# Side-chain replacements in a minibinder against a TetR family regulator

The target is a TetR family transcriptional regulator from Actinomycetota.

Target sequence: MAATRDQIMKAAIQHLNESPAASMAQLAEAVGISRATLHRHFSSRDDLMLALAHRAHDQWEDLQTSSGMVAATASQDRAALERALKALLEGLIEVADEYGFGLTDDRLATHPELKRRADELEEREVVFYAAAQRAGLLRADLPARWISNTVFGLLVAVRESLRNGDVARRDVARLLLDTFLHGAAPEKERA

Starting binder sequence: SPIDEANAAGKARVRAAQDKFYDAVYAAQEDPDFGPEELQEVLNLGFDLIALLEANRPAYRGEPEEFDEGLEDAYVAMRQLTAEYRERQ

Computed backbone of the complex, before any changes:
């Protein structure tokens, strides 16, 4: 049975997370396909990297819907916003972990198409955090974009902590949520 | 069978030529100093691969789609590399 494009991408990013400098020849070997087959799907390393980035952004966009973030932002319902906040943050850990090396890759971050796409998805989250602030779930005295940037920083911290063996994988959601909420909780609850 | 062994050996030589050609294509794409002489050398590996495929056509009688794809993939890769090189000029 021939590997699909998605199966190739999934295996390739898993290997790149272990070996970011892997050549296309090494990636073909790690995925278990011929160089000819890999070239048929991705004519260059840049083509593969761009495809992996778009796949990660698709997953991020799907998460914004499946977490309830989009619906909760529209409804402004406090209970829905609270559920969506937890689900979004937990899901972001999974998306960021799978994307891995790409999370901090400068070439991908500055690619014009990816930057436009990322900016759009980030803006949706900023609007969501602002809604959570209005509902009293997050402190109102910080800019919503700073809160969004803080979430990104915590996702990077999770990745580095897992790579170094500093934390157990089963603990990362609790650690991120606790750290985020103690830094972003309403003024009364930080004491 | 001696025929089966000869066919397997021919396919192995084709695979080795494929690996050599596609490795050279990927290396060329990553080389900022890649010039016209280097391009011709990679294209010659592609022509060698095509000639080897044609010479071993009988070994693929039970796998005509694999053979056709192998030829098409090689020609496509050669055209794409040449176009990429010319864009960099």
């Amino acid at each position: 049975m021939a590997a699909t494009r998605d199966q190739i991408m999934k295996a390739a990013i898993q290997h790149l997370n272990e070996s970011p400098a892997a050549s296309m020849a090494q990636l073909a070997e790690a995925v278990g396909i011929s160089r000819a087959t890999l070239h048929r799907h991705f004519s260059s390393r840049d083509d593969l990297m761009l495809a992996l980035a778009h796949r990660a952004h698709d997953q991020w966009e799907d998460l914004q819907t499946s977490s309830g973030m989009v619906a909760a932002t529209a409804s402004q319902d406090r209970a829905a916003l609270e559920r969506a906040l937890k689900a979004l943050l937990e899901g972001l850990i999974e998306v960021a972990d799978e994307y891995g090396f790409g999370l901090t890759d400068d070439r991908l971050a500055t690619h014009p198409e990816l930057k436009r796409r990322a900016d759009e998805l980030e803006e949706r989250e900023v609007v969501f955090y602002a809604a959570a602030q209005r509902a009293g779930l997050l402190r109102a005295d910080l800019p919503a974009r700073w809160i969004s940037n803080t979430v990104f920083g915590l996702l990077v911290a999770v990745r580095e902590s897992l790579r170094n063996g500093d934390v157990a994988r089963r603990d990362v959601a609790r650690l991120l949520l606790d750290t985020f909420l103690h830094g972003a909780a309403p003024e009364k609850e930080r004491a | 069978s001696p025929i089966d062994e000869a066919n397997a050996a021919g396919k192995a030589r084709v695979r080795a030529a494929q690996d050599k050609f596609y490795d050279a294509v990927y290396a060329a794409q990553e080389d900022p100093d890649f010039g016209p002489e280097e391009l011709q050398e990679v294209l010659n590996l592609g022509f060698d691969l095509i000639a080897l495929l044609e010479a071993n056509r009988p070994a693929y009688r039970g796998e005509p789609e694999e053979f056709d794809e192998g030829l098409e993939d090689a020609y496509v890769a050669m055209r794409q590399l040449t176009a990429e090189y010319r864009e960099r000029q």

All structures here, and all verdicts on whether binding rises, falls or holds, are computed rather than measured.

## Trial 1: D19Y/E69Q

The starting design is our first reference. Its D19, on helix 1, lies against target R35 and forms a salt bridge with it, while E69, on helix 3, pairs with target R40.

Carrying D19Y/E69Q, the binder is predicted to interact more weakly than the reference. It cannot be placed reliably on the target, so its new contacts are unknown. Removing two charges that face arginines may explain the loss, but neither replacement can be blamed individually.

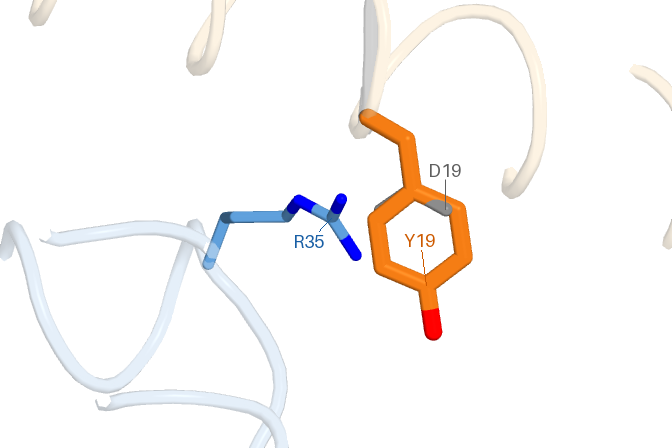
D19Y beside target R35, with the variant laid onto the reference pose, the old side chain gray, the new one orange and the target residue blue. Throughout, dashed lines are the polar contacts of just the one model drawn; some don't hold up in repeat predictions, and the text doesn't count them.

## Trial 2: D23A/E69A

Binder D23 also rests against target R35 in a salt bridge. Here both it and E69, the partner of target R40, shrink to alanine.

Against the reference, D23A/E69A likely loses on predicted binding. No dependable binding geometry emerges. Alanine offers neither charge nor reach, so the variant plausibly gives up both bridges with little in return.

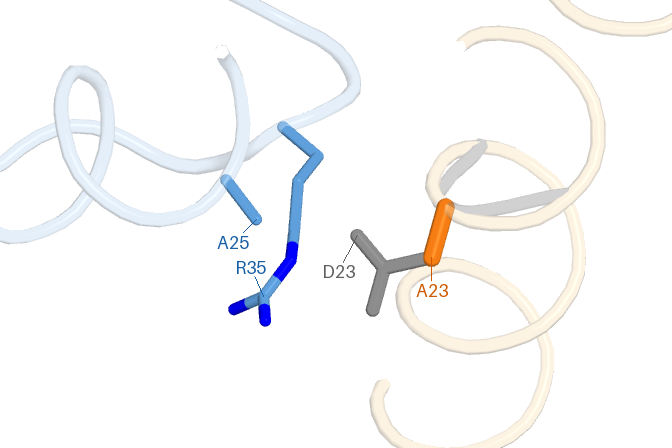
D23A near target A25 and R35, with the variant laid onto the reference pose.

## Trial 3: E38L/E69Q

Binder E38, on helix 2, has no lasting contact with the target, whereas E69 bridges to target R40.

The modeled complex suggests that E38L/E69Q tightens binding, and this variant becomes the reference. L38 makes no steady contact either, while Q69 lies against R40 without a salt bridge. Glutamine keeps glutamate's reach, and leucine may stabilize its helix, but the contacts do not reveal which helps. Since E69Q is acceptable here, D19Y becomes the likelier culprit in trial 1.

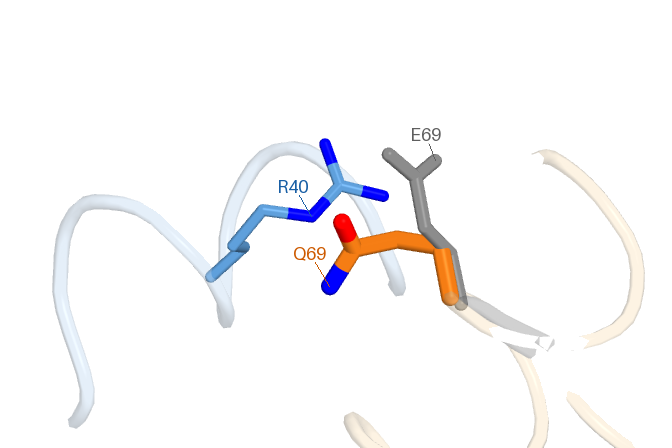
E69Q beside target R40.

## Trial 4: Y22V/D23K

Binder Y22 spreads across target R35, A36 and H39, and its neighbor D23 pairs with R35.

With Y22V/D23K, the computed interaction is weaker than the reference's, and the binder's placement is uncertain. Valine cannot cover as much surface as an aromatic ring, and lysine brings a positive charge toward an arginine. Either could account for the loss.

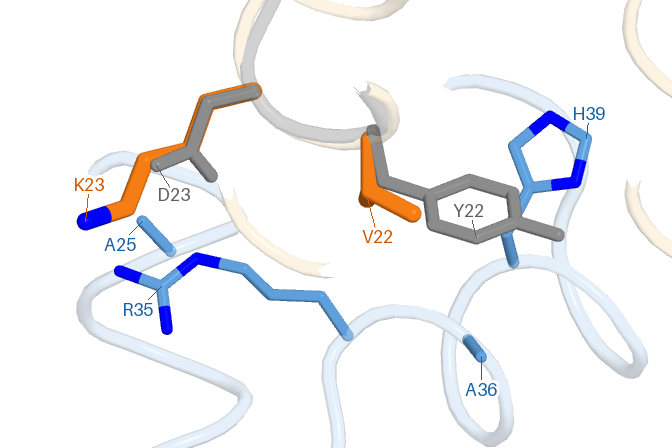
Y22V/D23K near target A25, R35, A36 and H39, with the variant laid onto the reference pose.

## Trial 5: Q80I

Binder Q80, on helix 3, only grazes target H39 and S43.

Q80I likely beats the reference on predicted binding by a wide margin, and it is carried forward. I80 settles against S43. A compact hydrophobic side chain probably fits this spot more snugly than flexible glutamine, whose amide is costly to take out of water without a hydrogen-bond partner.

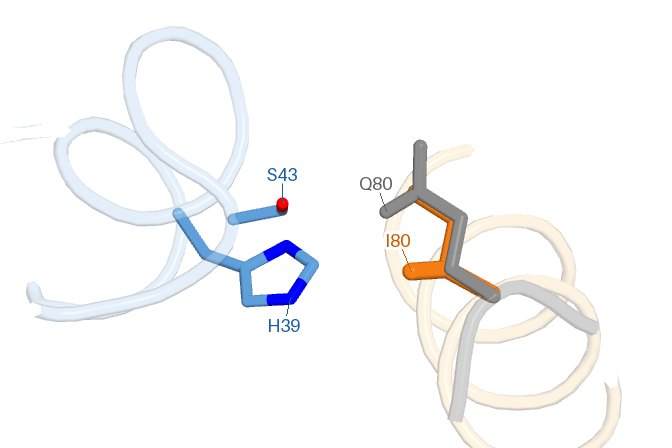
Q80I beside target H39 and S43.

## Trial 6: Q69H

Binder Q69 rests against target R40.

Modeling suggests that Q69H greatly loosens binding relative to the reference. The variant has no trustworthy pose from which to read contacts. One possibility is that the rigid histidine ring cannot lie alongside the arginine as a slender glutamine does.

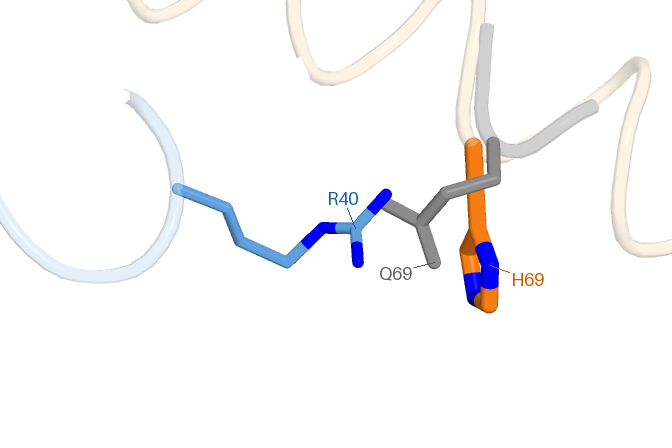
Q69H beside target R40.

## Trial 7: D73E

Binder D73, one helical turn from Q69, forms a salt bridge with target R40. Glutamate keeps the charge and adds one methylene group.

Carrying D73E, the binder is expected to hold the target far more weakly than the reference does. Yet E73 retains the bridge and also leans against R40, so the contacts do not explain the loss. The longer chain may need a strained conformation to reach the same partner.

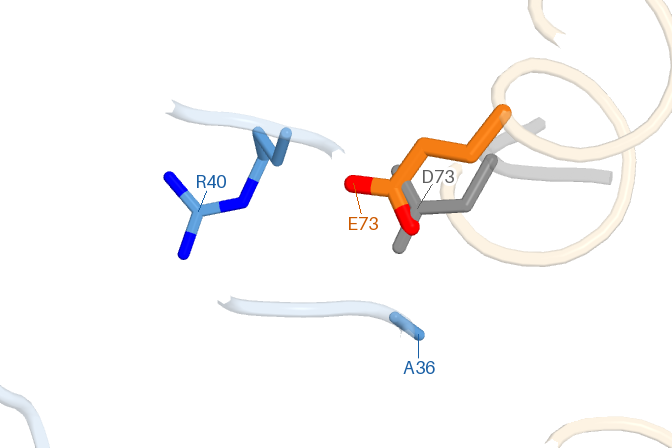
D73E beside target A36 and R40.

## Trial 8: E30W/Q69E

Binder E30, on helix 1, makes only glancing contact with target R45. Q69, which lies against target R40, returns to its starting glutamate.

Against the reference, E30W/Q69E likely loses heavily on computed binding. The binder's position is unresolved. Tryptophan may be too bulky at the interface's edge, and Q69E undoes part of the pair kept in trial 3, but their effects cannot be separated.

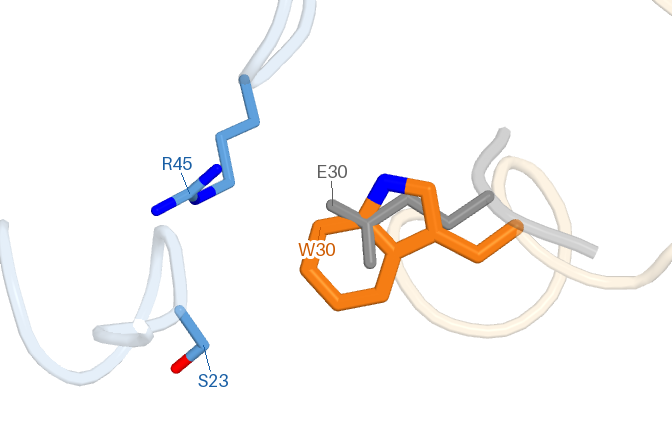
E30W near target S23 and R45.

## Trial 9: Y26W

In the reference, binder Y26 touches target M24, H39 and S44 and hydrogen-bonds to the backbone of H39 and F42.

The modeled complex suggests that Y26W strengthens binding, so it joins the reference. W26 contacts target M24, R35, L38 and H39, and its hydrogen bond goes to the backbone of S43. The larger indole probably fills this partly hydrophobic patch better while still supplying a hydrogen-bond donor.

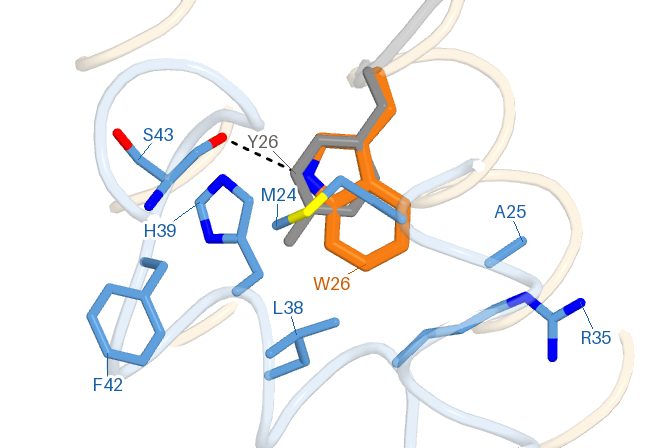
Y26W among target M24, A25, R35, L38, H39, F42 and S43.

## Trial 10: D73M

Binder D73, the salt-bridge partner of target R40, becomes an uncharged methionine.

With D73M, the predicted interaction is weaker than the reference's. M73 lies against target A36 and R40, but the bridge disappears, and binder Q69 loses its contact with R40. Together with D73E, this suggests that the position suits a short acid, since neither longer side chain profits from its added packing.

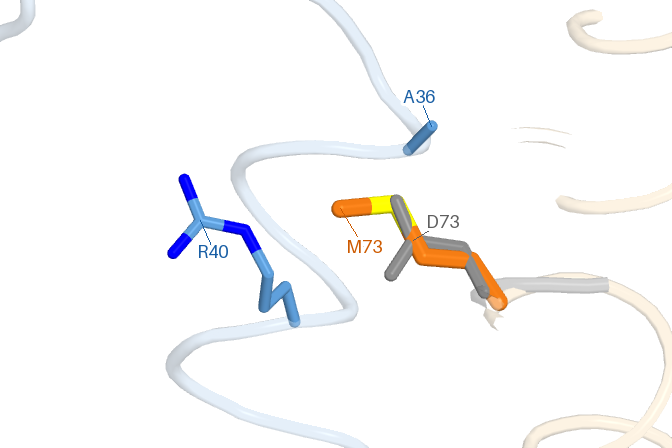
D73M beside target A36 and R40.

## Trial 11: D23N/V25R

Binder D23 is salt-bridged to target R35, while V25 just brushes target H39.

D23N/V25R likely falls far behind the reference on modeled binding. N23 still touches R35, with a hydrogen bond replacing the salt bridge. R25 lies against H39 and hydrogen-bonds to it and to the target's S43 backbone, while binder Q29 loses its own bond to that backbone. The new bonds may be poor compensation for the lost pairings, and the added net positive charge may clash with this arginine-rich site.

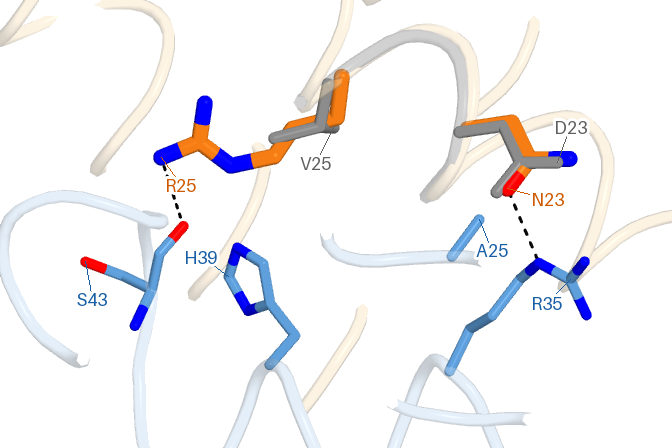
D23N/V25R near target A25, R35, H39 and S43.

## Trial 12: V25H/A77S

Both binder positions border target H39, which V25 touches lightly and A77, on helix 3, more fully.

The model suggests that V25H/A77S loosens binding compared with the reference. H25 now rests on H39 and hydrogen-bonds to the target's S43 backbone, and S77 keeps the H39 contact. These contacts leave the loss unexplained, although burying two more polar groups could cost more than it returns.

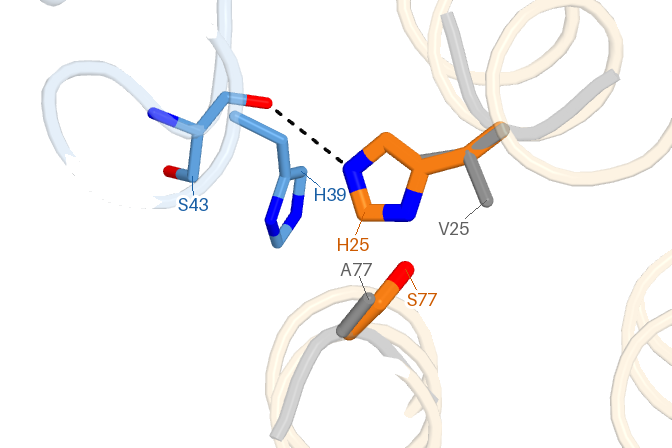
V25H/A77S beside target H39 and S43.

## Trial 13: Y22D/Q29N

Binder Y22 covers target R35, A36 and H39. Q29 hydrogen-bonds to the backbone of target S43 and touches S44.

Carrying Y22D/Q29N, the binder forms a far weaker predicted interaction than the reference, with no well-defined pose. Aspartate might attract R35, but it sacrifices the ring's broad surface, and asparagine may be too short to reach S43. As in trial 4, losing Y22 accompanies a decline, though neither trial isolates it.

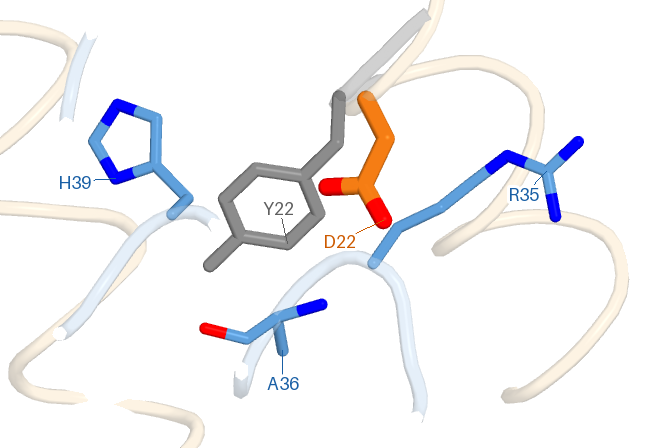
Y22D near target R35, A36 and H39, with the variant laid onto the reference pose.

## Trial 14: Q69S/E84I

Binder Q69 lies against target R40, and E84, farther along helix 3, skims target S43.

Against the reference, Q69S/E84I likely loses on predicted binding. S69 hardly reaches R40, and I84 has no persistent target contact. Serine is plausibly too short for this position, although the replacement of E84 may contribute too.

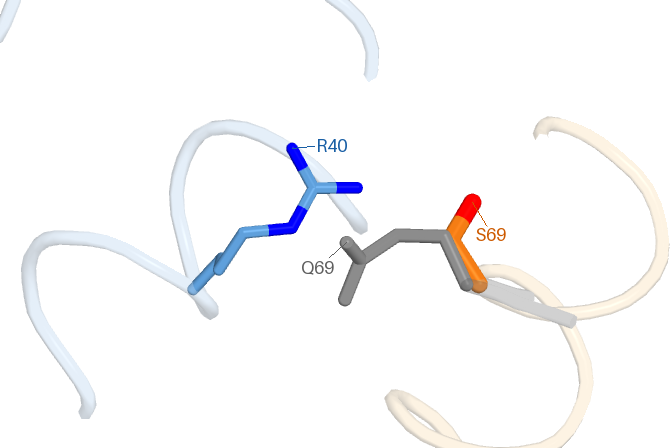
Q69S beside target R40.

## Trial 15: D19E

Binder D19 touches target R35 and forms a salt bridge with it.

The modeled complex suggests that D19E leaves binding about the same, so the reference keeps D19. E19 preserves both the contact and the bridge. This position apparently has room for the extra methylene that is so costly at position 73.

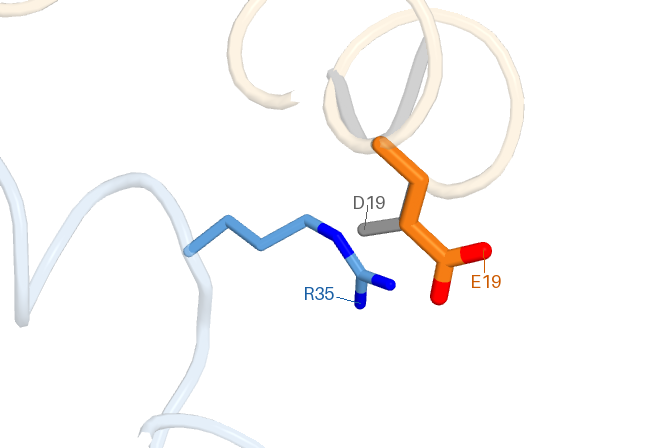
D19E beside target R35.

## The resulting design and what the target wants

The best design of the series is the variant from trial 9, which carries Y26W/E38L/E69Q/Q80I. It is predicted to bind far better than the start, and its interface is modeled with confidence.

Final binder sequence: SPIDEANAAGKARVRAAQDKFYDAVWAAQEDPDFGPELLQEVLNLGFDLIALLEANRPAYRGEPEEFDQGLEDAYVAMRILTAEYRERQ

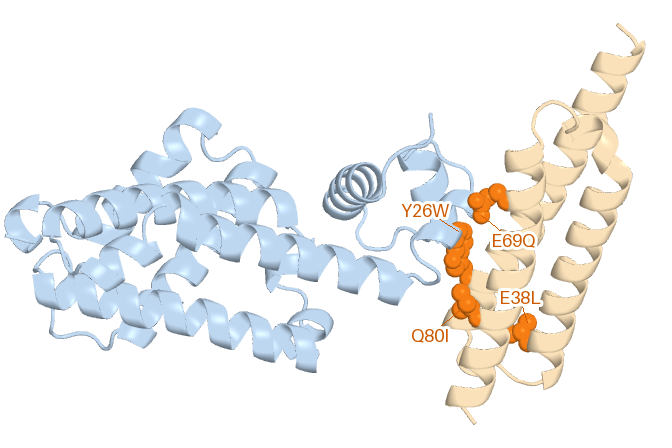
The whole final complex, with the target pale blue, the binder pale orange and the side chains of Y26W/E38L/E69Q/Q80I as orange spheres.

On binder helix 1, the predictions favor acids and aromatic rings together. Acids at 19 and 23 pair with target R35, and either aspartate or glutamate serves at 19. Y22 covers target R35, A36 and H39, tryptophan at 26 reaches M24 and L38, and Q29 bonds to the target's S43 backbone. The tryptophan's benefit is isolated, whereas support for Y22, D23 and Q29 comes from paired replacements.

On helix 3, they favor a short acid at 73 and glutamine at 69, both facing target R40, although glutamine's gain cannot be separated from that of L38, which lies outside the interface. A small alanine at 77 sits against target H39, and hydrophobic isoleucine at 80, against target S43, brings a large predicted gain on its own.

The predictions argue against histidine at 69 and longer side chains at 73. More tentatively, they discourage removing the acids facing R35, shrinking Y22, placing polar residues at 25 and 77, or adding bulk at 30. Extra contacts alone are a poor guide, because several variants gain them and still lose predicted binding.